Q: The target is a protein tyrosine phosphatase from Lacihabitans: MEKLLFVCSRNKRRSLTAETIYRDNTVYDVKSCGTNTGARVKITAGLIGWADKIIFMEKRHKELASKSFGDSLAKKQIYVLNIKDVYEYLDSKLVDKLKLKMADLNLII

The starting binder is a nanobody, numbered sequentially like the target: EVQLVESGGGLVQAGGSLRLSCVASGITLRNSITAWYRQPPGNERDWVATILRRNTGYADSVKGRFTVSRDNAKNTLYLQMNSLEPEDTATYYCWDTNNKIWGQGTLVTVSS

In silico complex, binder last:
Amino acid sequence: MEKLLFVCSRNKRRSLTAETIYRDNTVYDVKSCGTNTGARVKITAGLIGWADKIIFMEKRHKELASKSFGDSLAKKQIYVLNIKDVYEYLDSKLVDKLKLKMADLNLII
Amino acid sequence: EVQLVESGGGLVQAGGSLRLSCVASGITLRNSITAWYRQPPGNERDWVATILRRNTGYADSVKGRFTVSRDNAKNTLYLQMNSLEPEDTATYYCWDTNNKIWGQGTLVTVSS
Repeated sequence: MEKLLFVCSRNKRRSLTAETIYRDNTVYDVKSCGTNTGARVKITAGLIGWADKIIFMEKRHKELASKSFGDSLAKKQIYVLNIKDVYEYLDSKLVDKLKLKMADLNLII
Repeated sequence: EVQLVESGGGLVQAGGSLRLSCVASGITLRNSITAWYRQPPGNERDWVATILRRNTGYADSVKGRFTVSRDNAKNTLYLQMNSLEPEDTATYYCWDTNNKIWGQGTLVTVSS
């Protein structure tokens, strides 16, 4: 099973929504985390090591993670979806945008 | 064929409660990402709530007042609306994300 890690700031809306919609019985194992100190689940070297692919919601999340984990990230396939922090958890518009962006990258089938 | 049929709309006074139903056929709601939207008169459809398995999400404007749920045996999606306000007046639609299908809508009017 391919392992996907979704990353945003707080892991309460965007990345948690992604984890929730892709969790069930797919080709993938999925987890999510955040870059901020107060995130629901904060990004760690262990989560990065677990993942085959790391999917950031914005470029700034990738930049923040690289400050602490640059070496670990250099070995991973990295994607940036460019989804702004304007959606509530499980907002149907966020779900649609996630599905569209992931399909465009051939990440989820 | 996939079909969603809403019901339960009507006229209710502010502060009141109403429960909407959305009966699905041709799909199994247990496995779907389904949502409620509403369209106020003269406005665009706005997202209200989503349910996926046991996970739910709500628009800020309805949190604490509305509850989305599903009865798998009846293949029916529900929206329990409490503490209704005049700004909740809208046509309410159910939406299935997987099949991209809308219901026909049910009108809710909240009077002062």

A: All structures and binding effects here are computed estimates that only experiments could confirm.

Q: The first round changes binder leucine 52 to phenylalanine and glycine 57 to tyrosine, both in CDR2. Leu52 packs against target Thr20 and Ile21, while Gly57 grazes target Tyr89 and Leu90. Does predicted binding drop?

A: Yes, steeply, and no reliable pose emerges. Two added rings may crowd the interface, though neither can be blamed individually. The start remains the working design.

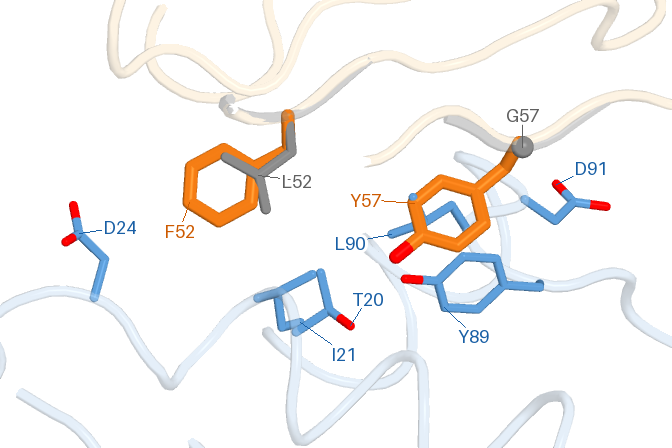
Phe52 and Tyr57 overlaid on the earlier pose near target Thr20, Ile21, Tyr89 and Leu90, with old side chains gray, new ones orange and target residues blue. Throughout, dashed lines are the polar contacts of just the one model drawn; the text goes by what most predictions agree on, which may be fewer bonds.

Q: Binder Ser32, in CDR1, has no stable contact. How does serine 32 to asparagine stack up against the working design?

A: Roughly level in predicted binding, and it is not kept. Asn32 also stays clear of the target, although binder Thr97 and Asn98 lose their contacts with target Lys99.

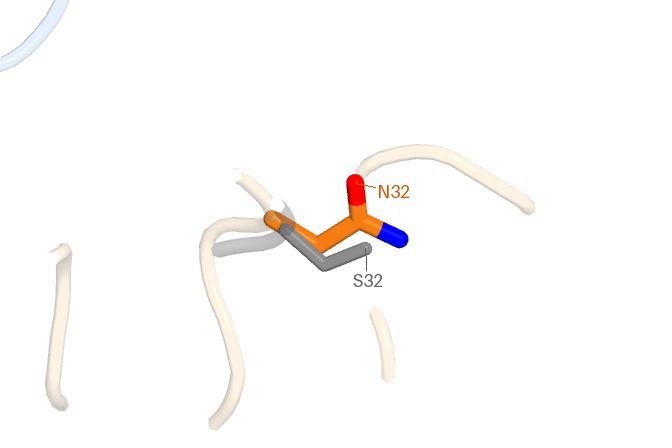
Serine 32 to asparagine, with no target residue close enough to draw.

Q: Binder Thr50, in CDR2, packs against target Leu90 and hydrogen-bonds to its backbone. Tell me if threonine 50 to valine, with leucine 52 to tryptophan, compromises binding.

A: Yes, predicted binding is severely compromised, with no dependable pose. Valine lacks the hydroxyl for that bond, and tryptophan may be too bulky beside target Thr20 and Ile21.

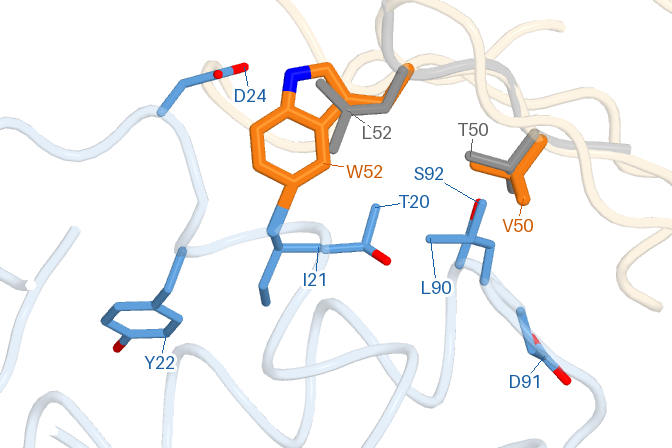
Val50 and Trp52 near target Thr20, Ile21 and Leu90.

Q: Binder Asn55, in CDR2, rests against target Thr20. Does asparagine 55 to tyrosine, with threonine 50 to isoleucine, leave binding intact?

A: No, the pair badly impairs predicted binding and leaves the pose uncertain. Losing the hydroxyl that reaches the backbone of target Leu90 is again a plausible cause, but the tyrosine may contribute.

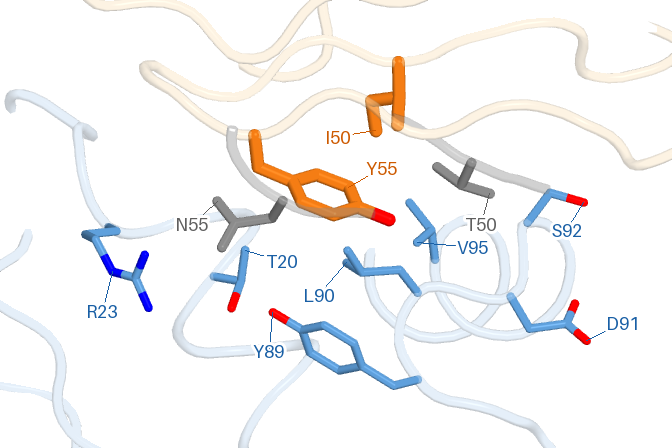
Ile50 and Tyr55 near target Thr20, Arg23 and Leu90.

Q: Binder Arg53, in CDR2, forms a salt bridge with target Asp24 and hydrogen-bonds to the backbone of target Thr20. I worry that arginine 53 to tyrosine, with leucine 52 to glutamine, might wreck binding. Should I?

A: Yes, binding is predicted to worsen greatly, without a trustworthy pose. Polar glutamine may suit the nonpolar target Ile21 poorly, or the ring may not fit.

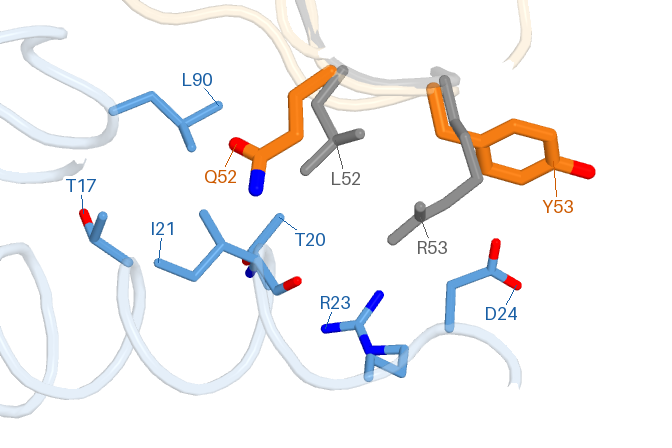
Gln52 and Tyr53 overlaid on the earlier pose near target Thr20, Ile21 and Asp24.

Q: Binder Asn98, in CDR3, hydrogen-bonds to target Lys99. Does asparagine 98 to glutamate, with glycine 57 to phenylalanine, gain or lose affinity?

A: It loses much predicted affinity, and the pose is unresolved. Glutamate could in principle pair with lysine, so I suspect the ring at 57, beside target Tyr89 and Leu90, though it is not isolated.

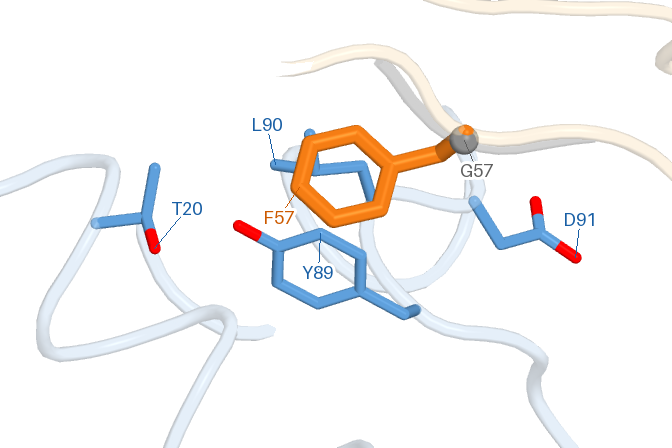
Phe57 overlaid on the earlier pose near target Tyr89 and Leu90.

Q: Binder Thr97, in CDR3, leans on target Lys99. Judge threonine 97 to serine with arginine 53 to glycine, at the salt bridge to target Asp24: does binding drop?

A: No, predicted binding climbs, and this becomes the working design. Ser97 hydrogen-bonds to target Asp96 and Lys99, while Gly53 makes no lasting contact. The smaller serine may place its hydroxyl better, but either mutation could be responsible. The salt bridge appears dispensable.

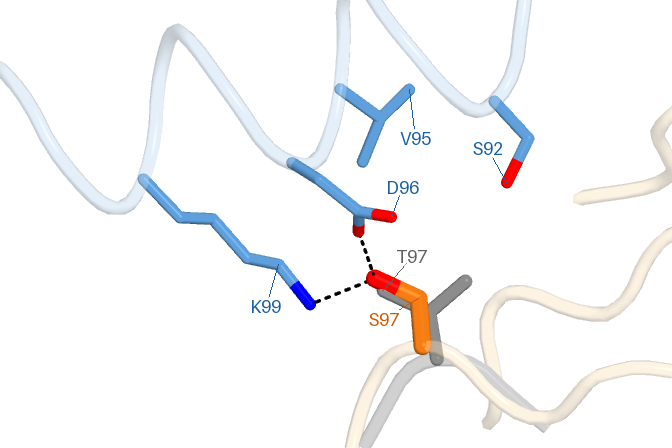
Threonine 97 to serine near target Asp96 and Lys99.

Q: Binder Ala35, in CDR1, brushes target Ser92, and Thr56, in CDR2, brushes target Tyr89 and Leu90. How does alanine 35 to tyrosine with threonine 56 to tryptophan compare?

A: About level in the predictions, so neither is kept. Tyr35 packs against target Ser92, while Trp56 stays marginal. Losses may offset that gain: binder Ile33 leaves target Val95, and at target Ser92, binder Tyr37 loses its packing and Trp95 its hydrogen bond.

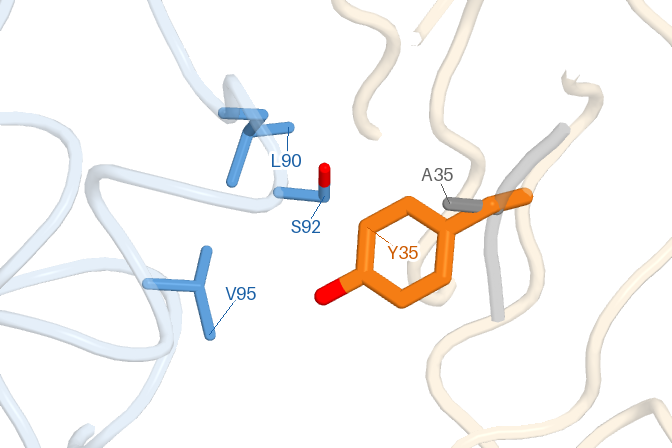
Alanine 35 to tyrosine near target Leu90, Ser92 and Val95.

Q: Binder Ser97 bonds to target Asp96 and Lys99. Does serine 97 to tyrosine compromise binding?

A: Yes, predicted binding suffers. Tyr97 instead packs against target Ser92 and Val95 and bonds to the Ser92 backbone. The ring seems to displace its neighbours, since binder Ile33, Trp95 and Asn98 each lose a contact.

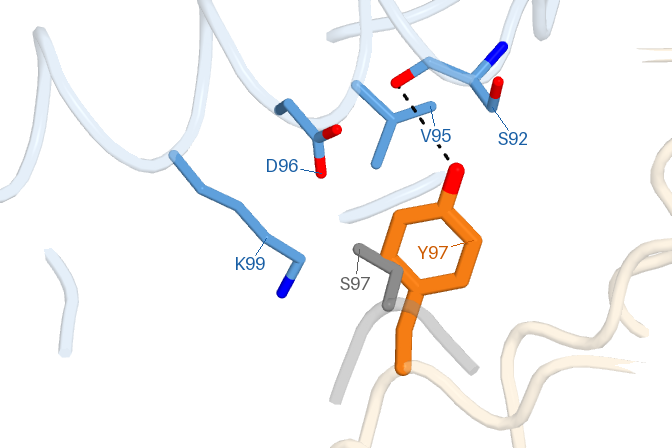
Serine 97 to tyrosine near target Ser92, Val95, Asp96 and Lys99.

Q: Binder Ile33, in CDR1, packs against target Ile21 and Val95. Does isoleucine 33 to tryptophan leave binding intact?

A: No, predicted binding falls sharply, with no credible pose. The large, rigid ring system probably cannot fit between those nonpolar side chains.

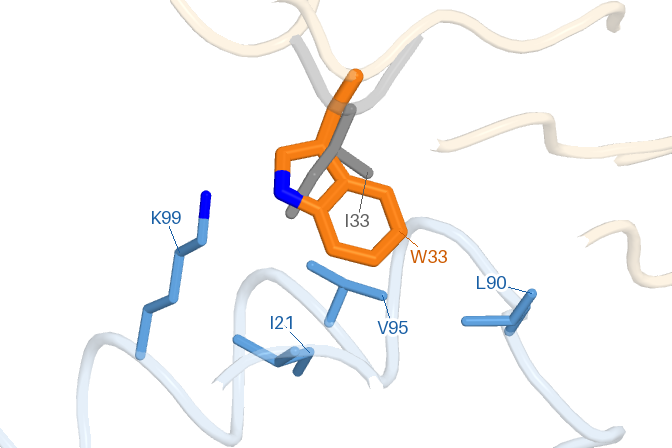
Isoleucine 33 to tryptophan near target Ile21 and Val95.

Q: Binder Ala35 only skims target Ser92, and Lys100, in CDR3, has no regular contact. Should I worry about alanine 35 to serine with lysine 100 to leucine?

A: No, the pair is expected to enhance binding and joins the working design. Ser35 still only skims target Ser92, Leu100 stays clear, and binder Ser97's bond to target Lys99 becomes a backbone hydrogen bond. These contacts do not clearly explain the gain.

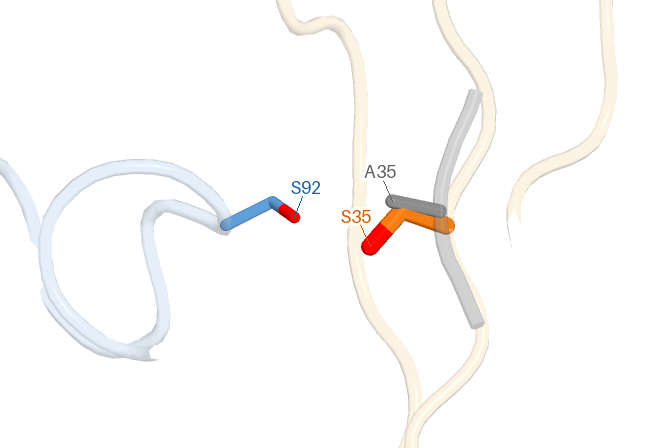
Alanine 35 to serine beside target Ser92.

Q: Binder Ile33 still spans target Ile21 and Val95. Does isoleucine 33 to valine gain or lose affinity?

A: It loses predicted affinity. Val33 keeps target Val95 but, one carbon shorter, apparently cannot reach Ile21. Binder Ser97's backbone bond to target Lys99 also disappears.

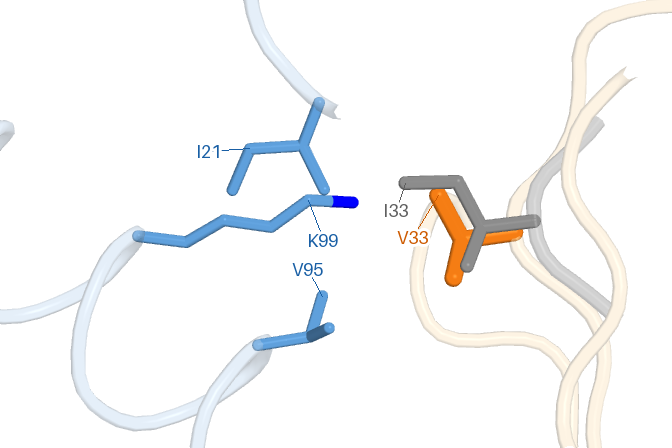
Isoleucine 33 to valine near target Ile21, Val95 and Lys99.

Q: Binder Ser35 lies just beside target Ser92, and Gly57 beside target Tyr89 and Leu90. Judge serine 35 to threonine with glycine 57 to aspartate: does binding drop?

A: Yes, predicted binding plunges, and no pose is convincing. Aspartate brings negative charge near target Glu88 and Asp91, or position 57 may tolerate no side chain. Threonine could share the blame.

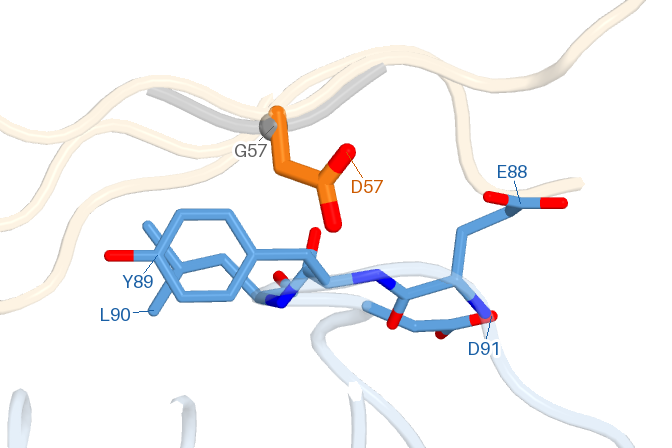
Asp57 overlaid on the earlier pose near target Glu88, Tyr89, Leu90 and Asp91.

Q: How does isoleucine 33 to phenylalanine, at the contact with target Ile21 and Val95, stack up?

A: Far behind in predicted binding. Phe33 touches both residues, and binder Ser97 swaps its backbone bond to target Lys99 for another hydrogen bond there. That hardly explains so large a loss; a flat ring may fit worse than a branched chain.

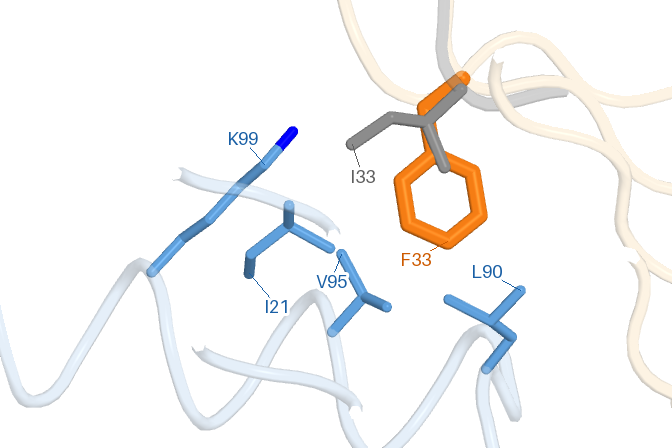
Isoleucine 33 to phenylalanine near target Ile21, Val95 and Lys99.

Q: Binder Leu52 sits against target Thr20 and Ile21. Tell me if leucine 52 to valine compromises binding.

A: It does not; it strengthens predicted binding and enters the working design. Val52 packs against target Leu90 instead. A compact nonpolar side chain may let the loop settle better, consistent with the earlier losses involving larger residues here.

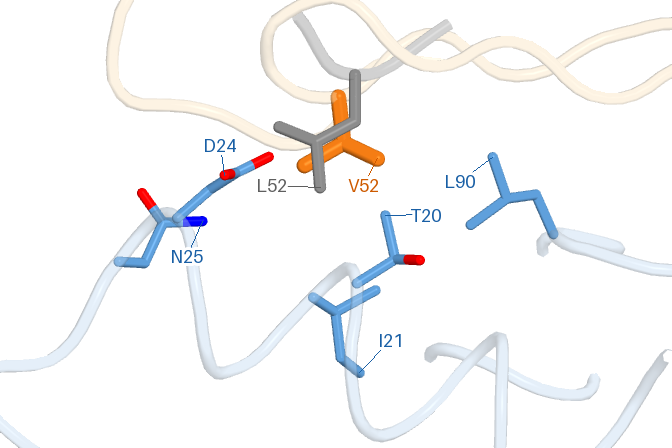
Leucine 52 to valine near target Thr20, Ile21 and Leu90.

Q: In the binder's CDR2, Arg54 has no consistent contact and Asn55 touches target Thr20. Does arginine 54 to glutamate with asparagine 55 to tyrosine leave binding intact?

A: No, it impairs predicted binding. Tyr55 packs against target Thr20 and Arg23 and hydrogen-bonds to Arg23, binder Val52 gains target Thr20, and Glu54 stays clear. The added contacts do not explain the loss; the charge reversal near target Asp24 might.

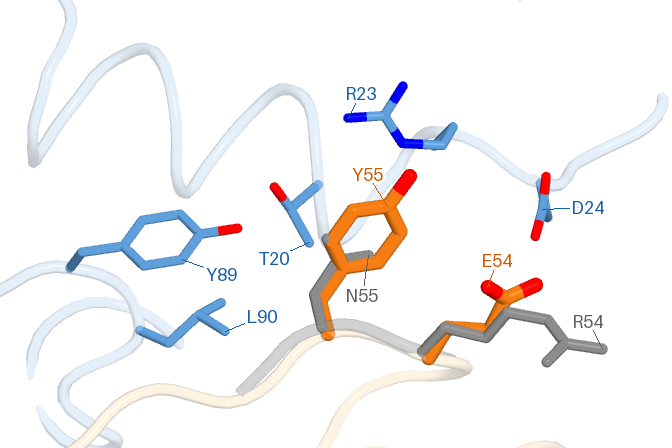
Glu54 and Tyr55 near target Thr20, Arg23 and Asp24.

Q: Binder Ser35 now hydrogen-bonds to target Ser92, and Gly53 grazes target Asp24. Should I worry about serine 35 to proline with glycine 53 to glutamine?

A: Yes, binding is predicted to worsen. Gln53 bonds to target Asp24, but Pro35 only packs against target Ser92. Binder Trp95 loses its bond to that serine, and Ser97 its backbone bond to target Lys99. Proline, which cannot donate a hydrogen bond, is a plausible but unisolated cause.

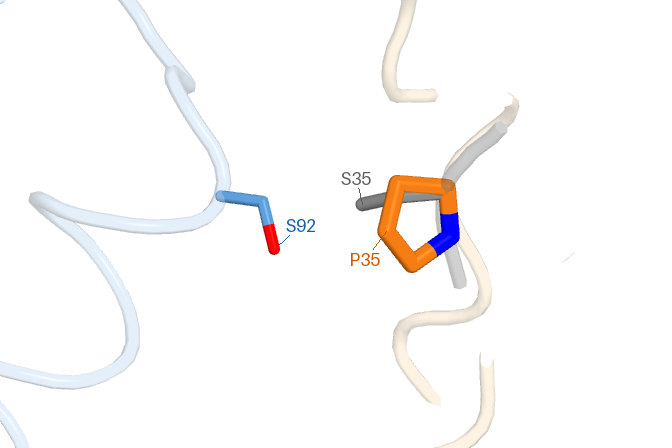
Serine 35 to proline beside target Ser92.

Q: Binder Thr50 still holds target Leu90 by packing and a backbone bond. Does threonine 50 to asparagine gain or lose affinity?

A: It loses predicted affinity. Asn50 keeps both contacts and, along with binder Trp47, gains a bond to target Ser92. However, binder Tyr37 and Trp95 lose theirs, and Trp47 leaves target Glu88. The amide seems to rearrange a network that suits threonine better.

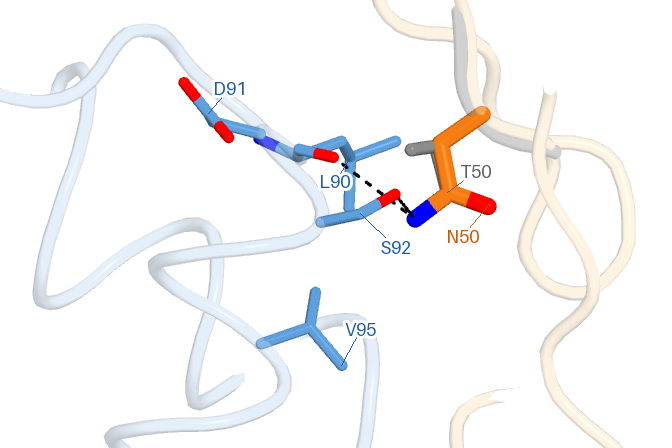
Threonine 50 to asparagine near target Leu90 and Ser92.

Q: Judge serine 35 to threonine alone, at the hydrogen bond with target Ser92: does binding drop?

A: Yes, it drops in the predictions. Thr35 hardly reaches target Ser92, binder Trp95 loses its bond there, and binder Val52 shifts from target Leu90 to Thr20. The added methyl may turn the hydroxyl away.

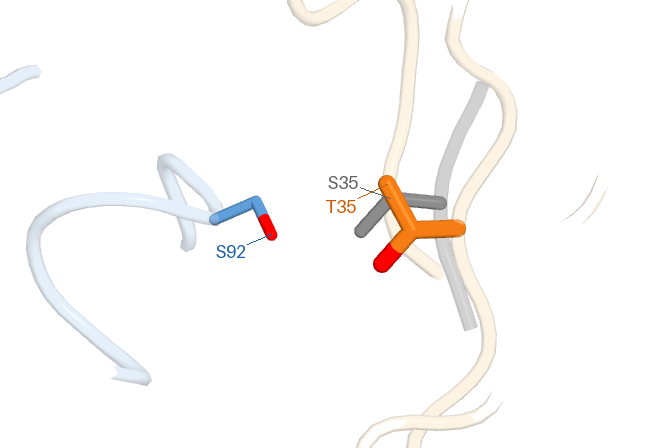
Serine 35 to threonine beside target Ser92.

Q: Which design comes out best?

A: The one carrying alanine 35 to serine, leucine 52 to valine, arginine 53 to glycine, threonine 97 to serine and lysine 100 to leucine. It is predicted to bind far better than the start, with a confidently modelled interface.

Its sequence is: EVQLVESGGGLVQAGGSLRLSCVASGITLRNSITSWYRQPPGNERDWVATIVGRNTGYADSVKGRFTVSRDNAKNTLYLQMNSLEPEDTATYYCWDSNNLIWGQGTLVTVSS

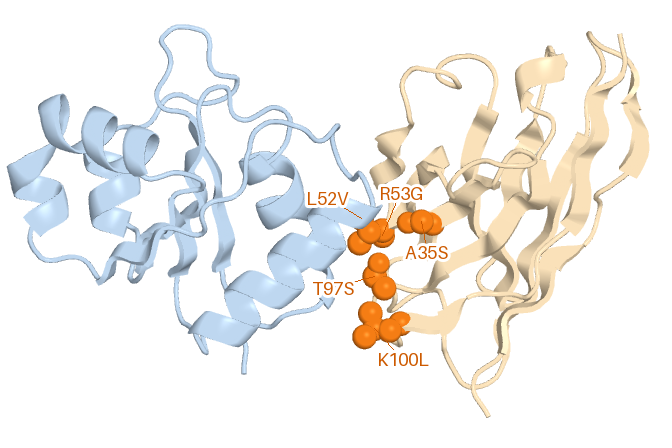
The final complex, target pale blue and binder pale orange, with the mutated side chains as orange spheres.

Q: What does this target want from a binder?

A: The predictions favor close-fitting nonpolar contacts: binder Ile33 across target Ile21 and Val95, and compact Val52 against target Leu90. They favor small hydroxyl side chains nearby, with binder Thr50 bonding to the backbone of target Leu90, Ser35 to target Ser92, and Ser97 reaching target Asp96 and Lys99.

Binder Tyr37 and Trp95 complete the bonds around target Ser92, and binder Asn98 holds target Lys99. In the framework, never varied here, Trp47 covers target Glu88 and Leu90 through Ser92, while Lys63 pairs with target Glu88.

The predictions disfavor rings at binder positions 33 and 97, shortening Ile33, and replacing Thr50. Bulk at 52 and any side chain at 57 also look risky, though tried only in paired mutations. Above all, avoid adding contacts at the expense of the hydrogen bonds around target Ser92.